# Mutating a nanobody against PhnG

The target is PhnG, a phosphonate C-P lyase system protein from Pseudomonadota.

Target sequence: MDAAAPQNADPLPGDPHSVEARRRRLRVLVGADAGELARRIAALGPLPAWHRLRRPEIGLVMVRGRIGGEGAPFNLGEATATRCAIALESGETGFGYLLGRDAPKAEAIALLDALSQRPEWCLRIERDIVAPIAEASRHADAALAAKAAATKVDFFTMVRGEDS

Starting nanobody, numbered sequentially rather than by an antibody scheme: QVQLVESGGGLVQAGGSLRLSCAASGSIFGYLEIGWYRQAPGKQRELVATIDYDDDLNYADSVKGRFTISRDNAKNTVYLQMNSLKPEDTAVYYCRHALEVEMMVESYWGQGTQVTVSS

In silico complex, binder last:
Amino acid sequence: MDAAAPQNADPLPGDPHSVEARRRRLRVLVGADAGELARRIAALGPLPAWHRLRRPEIGLVMVRGRIGGEGAPFNLGEATATRCAIALESGETGFGYLLGRDAPKAEAIALLDALSQRPEWCLRIERDIVAPIAEASRHADAALAAKAAATKVDFFTMVRGEDS
Amino acid sequence: QVQLVESGGGLVQAGGSLRLSCAASGSIFGYLEIGWYRQAPGKQRELVATIDYDDDLNYADSVKGRFTISRDNAKNTVYLQMNSLKPEDTAVYYCRHALEVEMMVESYWGQGTQVTVSS
Repeated sequence: MDAAAPQNADPLPGDPHSVEARRRRLRVLVGADAGELARRIAALGPLPAWHRLRRPEIGLVMVRGRIGGEGAPFNLGEATATRCAIALESGETGFGYLLGRDAPKAEAIALLDALSQRPEWCLRIERDIVAPIAEASRHADAALAAKAAATKVDFFTMVRGEDS
Repeated sequence: QVQLVESGGGLVQAGGSLRLSCAASGSIFGYLEIGWYRQAPGKQRELVATIDYDDDLNYADSVKGRFTISRDNAKNTVYLQMNSLKPEDTAVYYCRHALEVEMMVESYWGQGTQVTVSS
């Protein structure tokens, strides 16, 4: 029965049009240095025409927290957030949202989000923008994780060897 | 959640007129842009006419002065009046609504309605 054409395509490196891939790209871009992001976008050359769906808007959002990590959450205060949305002339829509006041970066993220939905742009953006920025972030995280790994190594040793 | 149904397409001679309708089922609260795109065979889909969230109207240069977008909020319907039609207006016309949902933007598309303008 079900030999009826299971599709086992291997999308390398993963299906670039999946919701998970889009979420990963947005997460990487939000963490990027704004100046580096702008330089890499400029290096792409001419882009398709696009227009704003939502002009960059800067607003306040409520930050919530918990005392000691327990109990009901409470309002800690307000933080600034920037959001925008754009559409390419062919209708693909992109979304930018980040904490802080950075309209150019939010718009750049939205543009890259929309472009990544087009096959001819998706691979270029992954190769020239997302992957290099993700690599740089992993190096920074590895340095921080090396400090935490002394504690984490102790944890692995404790779990593996301690049963008493 | 939102379904869009286009109607009003068909075959018309150059110089003629058609009126397209797009009825939305479901809430379009929080729309960022509503309106029409078109795609001719072998070409990229392109914007035709839109209404943005400030209710400003936007038109492709190729249709300015000939096409008019409008809406009837009571019927939850968007219209495209197409006058002085030319053969190059031949395309599948798509209704598209871009909505903000849960701090993201989603687009909803109709199935398309064929417009054919004969010489």

All structures and binding outcomes here were computed from models of the complex, not measured.

## Y53F+R96V

In the binder, Y53 of CDR2 rested against target L53, while R96 of CDR3 grazed target L53, A87, G91 and T93. Compared with the starting design, the first baseline, this variant was predicted to impair binding. The nanobody shifted: F53 only brushed target L53 and R54, and V96 had no consistent partner. Binder M104 reached target R22, but binder D54 lost its salt bridge to target R55. Either mutation could have unsettled the fit.

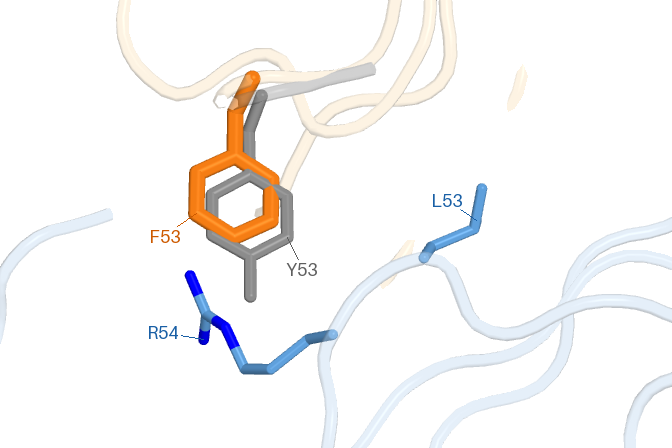
Y53F near target L53 and R54, with the old binder laid onto the new pose (old side chain gray, new orange, target residues blue). Each close-up shows one of several predicted models, with close polar atoms joined by dashes; the text counts only contacts that most of the models share.

## D54V+S107Y

Binder D54 in CDR2 formed a salt bridge with target R55, and S107 in CDR3 lightly touched target G91 and T93. Together, the mutations were predicted to impair binding severely. The complex could not be modeled reliably. Tyrosine may have crowded the target's strand, or valine may have suited the charged surroundings poorly.

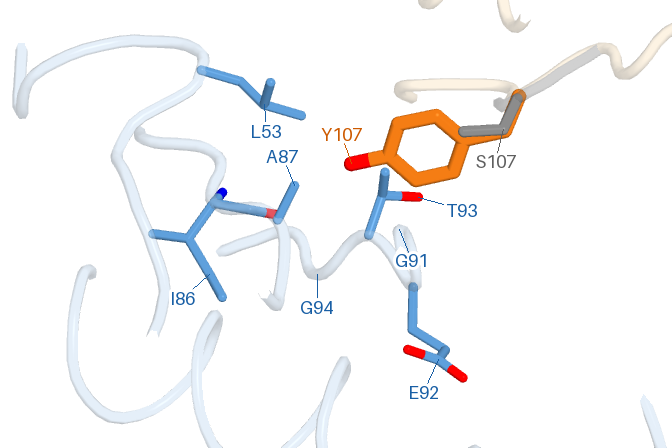
S107Y laid onto the earlier design's pose, with target L53, A87 and G91 to G94 among the residues drawn.

## D54L

This variant changed only binder D54, the partner of target R55. Leucine was predicted to impair binding. It made no lasting target contact, and a hydrophobic side chain left unburied near an arginine was probably a poor match.

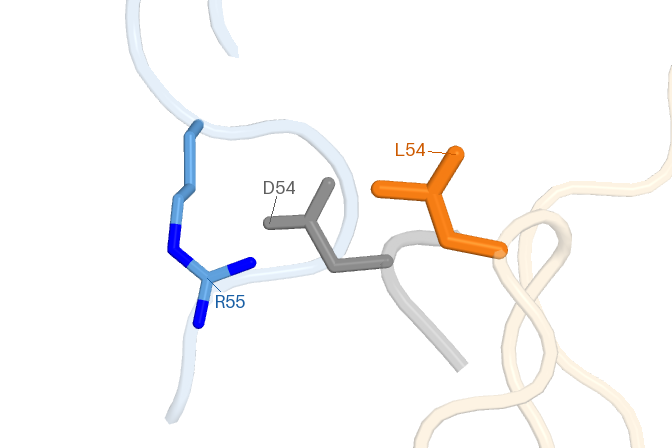
D54L beside target R55.

## N58R

Binder N58, in CDR2, had no consistent contact with the target. Arginine here was predicted to improve binding, and N58R entered the baseline. The new side chain lay against target H51, suggesting that its length and flat guanidinium group let it reach a ring that asparagine could not.

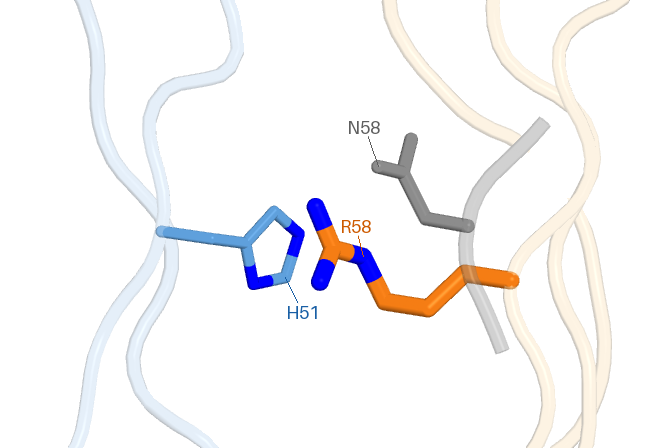
N58R beside target H51.

## L32N

Binder L32, in CDR1, sat against target L53. The change to asparagine was predicted to impair binding, so the baseline stood. N32 still touched L53 and added a hydrogen bond to target R54. That bond apparently did not make up for leucine's nonpolar fit.

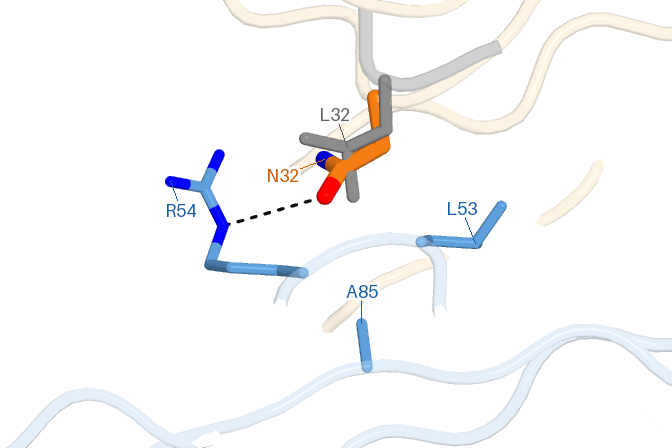
L32N with target L53, R54 and A85.

## E33K+R58T

Binder E33 in CDR1 hydrogen-bonded to target H51 and lay against both H51 and L53; binder R58 also touched H51. Replacing both was predicted to impair binding greatly. No dependable arrangement of the two proteins emerged. Disturbing both partners of H51 was a plausible cause, though the charge reversal could not be separated from the loss of arginine.

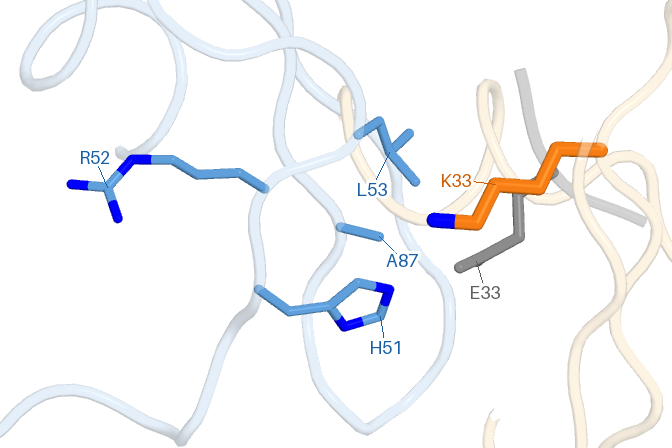
E33K laid onto the earlier design's pose, near target H51, R52, L53 and A87.

## L32F

Here binder L32, which contacted target L53, became a larger aromatic residue. The variant was predicted to impair binding. F32 touched both target L53 and R54, so the contacts alone did not explain the decline. A rigid ring may have fitted less well than leucine's branched chain.

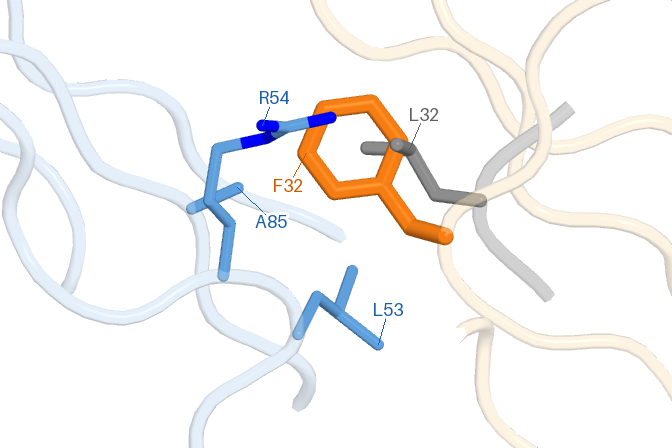
L32F with target L53, R54 and A85.

## V105I

Binder V105, in CDR3, nestled against target A85 and F95, and its backbone hydrogen-bonded to target R22. Isoleucine was predicted to leave binding about the same and was not adopted. I105 touched target A85, T93 and F95 but lacked the bond to R22. The patch seemed to accept an extra methylene without rewarding it.

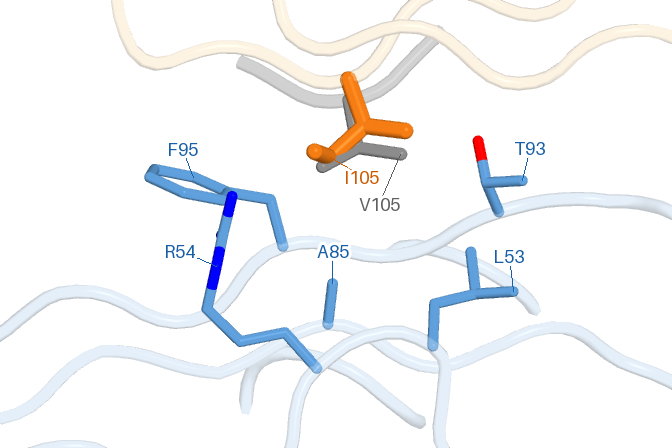
V105I among target L53, R54, A85, T93 and F95.

## A98M+V105W

Both CDR3 positions grew: binder A98, which skimmed target L53 and T93, and V105, which met target A85, F95 and R22. The pair was predicted to impair binding sharply. The nanobody's placement became uncertain. One or both larger side chains probably needed more room than the target's strands allowed.

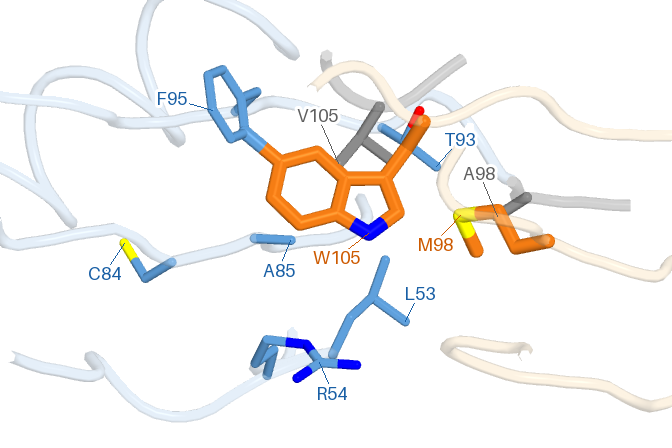
V105W and A98M with target L53, R54, C84, A85, T93 and F95.

## E33Y+A98T

Binder E33 held target H51 by a hydrogen bond and touched L53, while binder A98 grazed L53 and T93. This combination was predicted to impair binding markedly. Modeling gave no trustworthy complex. Losing the carboxylate, or adding bulk around target L53 from either position, could have been responsible.

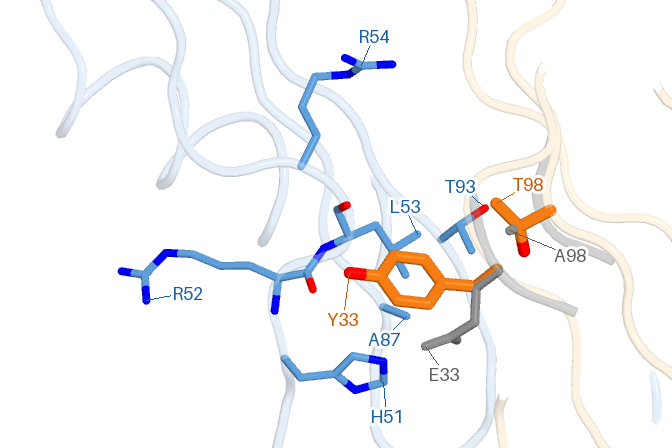
E33Y and A98T laid onto the earlier design's pose, near target H51 to R54, A87 and T93.

## M104G+E106K

In CDR3, binder M104 leaned on target R22, R23 and F95, and E106 brushed target R22 and T93. The double mutation was predicted to improve binding, and both changes joined N58R in the baseline.

G104 only grazed F95, and K106 had no regular partner. Binder R45 also lost a salt bridge to target E92, and binder V105 lost its contact with F95. The contacts therefore did not explain the gain. Glycine might have let the loop adopt a more comfortable shape, but neither mutation was tested alone.

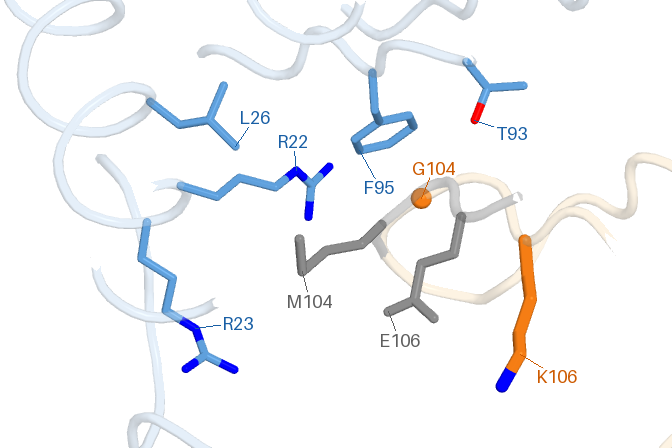
M104G and E106K with target R22, R23, L26, T93 and F95.

## L32Q+R96K

In the updated baseline, binder L32 touched target L53 and R54, and binder R96 hydrogen-bonded to the backbone of target G91. The variant was predicted to impair binding and was set aside.

Q32 kept the L53 contact and hydrogen-bonded to R54, while K96 kept the G91 bond and added one to target T93. Binder S107 also bonded to T93, and binder R45 regained its salt bridge with target E92. These gains left the decline unexplained. As with L32N, a polar residue at 32 may have been costly, though R96K could have contributed.

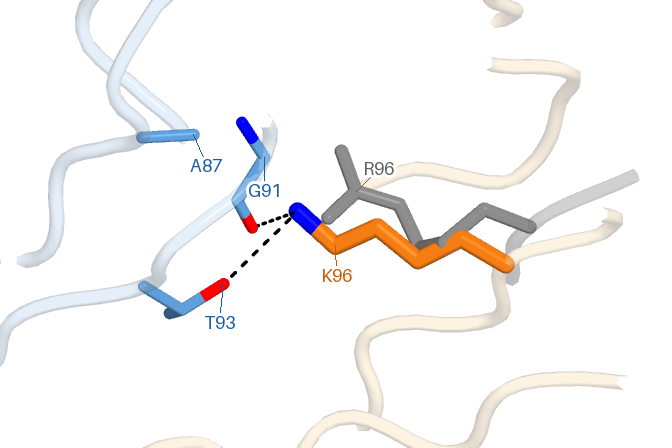
R96K with target A87, G91 and T93.

## D54S

This mutation replaced binder D54, still paired with target R55, with a small neutral residue. Binding was predicted to be essentially unchanged, and the baseline kept aspartate. S54 made no persistent target contact, so the salt bridge appeared dispensable. The earlier penalty for D54L more likely reflected leucine's bulk or hydrophobicity, although the baseline had since changed.

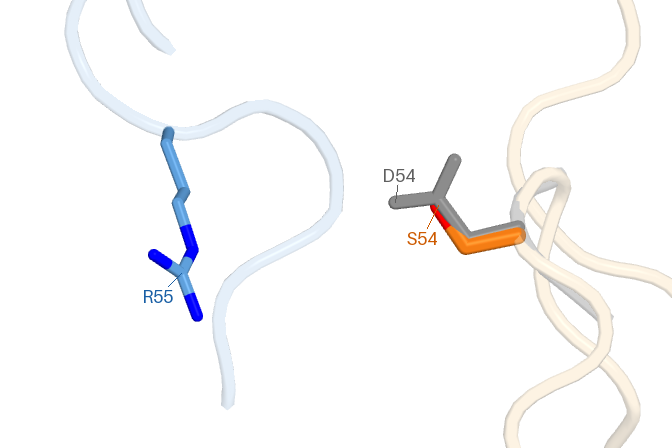
D54S beside target R55.

## E33T+S107L

Binder E33 engaged target H51 and L53, and binder S107 lay at the edge of target G91 and T93. Changing both was predicted to impair binding heavily. No convincing binding geometry was found. Threonine may have been too short to reach H51, or leucine too large beside the strand; each position had also featured in earlier pairs with large predicted losses.

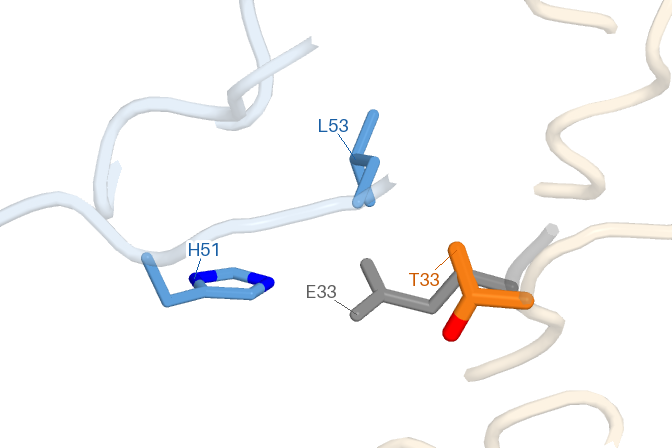
E33T laid onto the earlier design's pose, near target H51 and L53.

## R58V

Binder R58, lying against target H51, was shortened to valine. This was predicted to impair binding. Like the original asparagine, V58 had no stable target contact, supporting the inference that this position needed reach to engage H51.

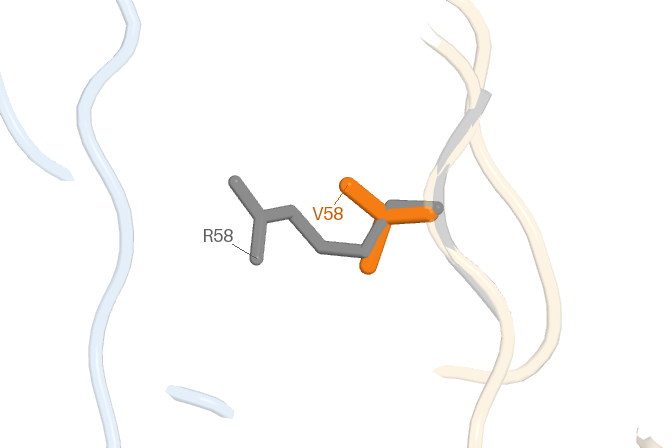
R58V with the old binder laid onto the new pose and no target residue close enough to draw.

## L32F+R58G

Binder L32 contacted target L53 and R54, and binder R58 contacted H51. The two mutations were predicted to impair binding substantially. F32 kept leucine's partners, but G58 had none, and the nanobody moved. Binder D54 and E100 lost their salt bridges to target R55 and R83, respectively, while binder R45 paired with target E92 and binder W109 reached target P6. Since L32F and shortening R58 had each been unfavorable alone, both probably contributed.

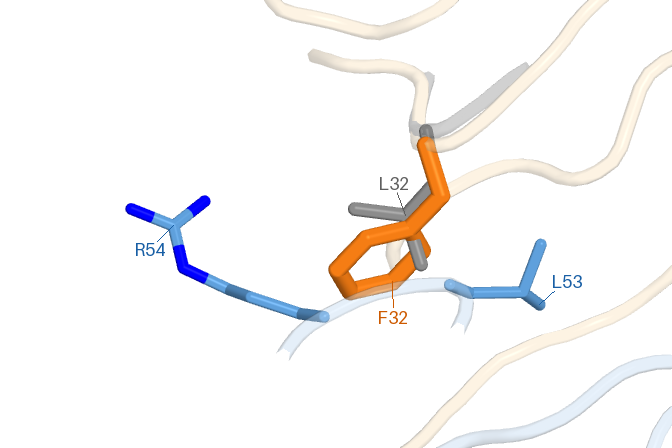
L32F near target L53 and R54, with the old binder laid onto the new pose.

## The final design

The best design carried N58R+M104G+E106K. It was predicted to improve binding greatly over the start, with moderate confidence in the modeled interface.

Final sequence: QVQLVESGGGLVQAGGSLRLSCAASGSIFGYLEIGWYRQAPGKQRELVATIDYDDDLRYADSVKGRFTISRDNAKNTVYLQMNSLKPEDTAVYYCRHALEVEMGVKSYWGQGTQVTVSS

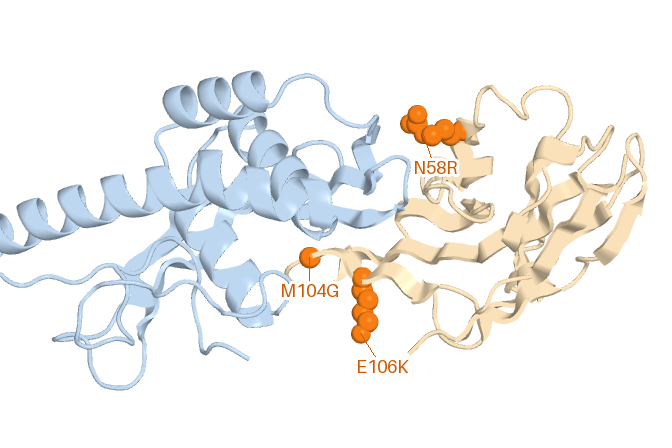
The final complex, with the target pale blue, the binder pale orange and side chains that differ from the start as orange spheres.

## What PhnG wants from a binder

The predictions favored a binder that covered target H51, L53 and R54. The clearest preferences were a long arginine at binder 58, reaching H51, and leucine at 32, which did better than either asparagine or phenylalanine. Binder E33, hydrogen-bonded to H51, looked worth keeping, although it was only ever mutated in pairs.

In CDR3, the models favored G104 and K106 together and accepted valine or isoleucine at 105, near target T93. Binder R96 bonded to the backbone of target G91. Other interface positions went untested: binder E100 paired with target R54 and R83, and M103 touched target Y97. Framework residues Y37, Q44, R45, L47 and W109 gripped target E89 to G91, with Q44 also bonding to R118.

At binder 54, the predictions favored a small polar residue, aspartate or serine, over leucine. They argued against shortening R58 and, less certainly because the mutations came in pairs, against replacing E33, enlarging A98 or S107, or putting tryptophan at 105. Extra hydrogen bonds alone were no guide to better predicted binding.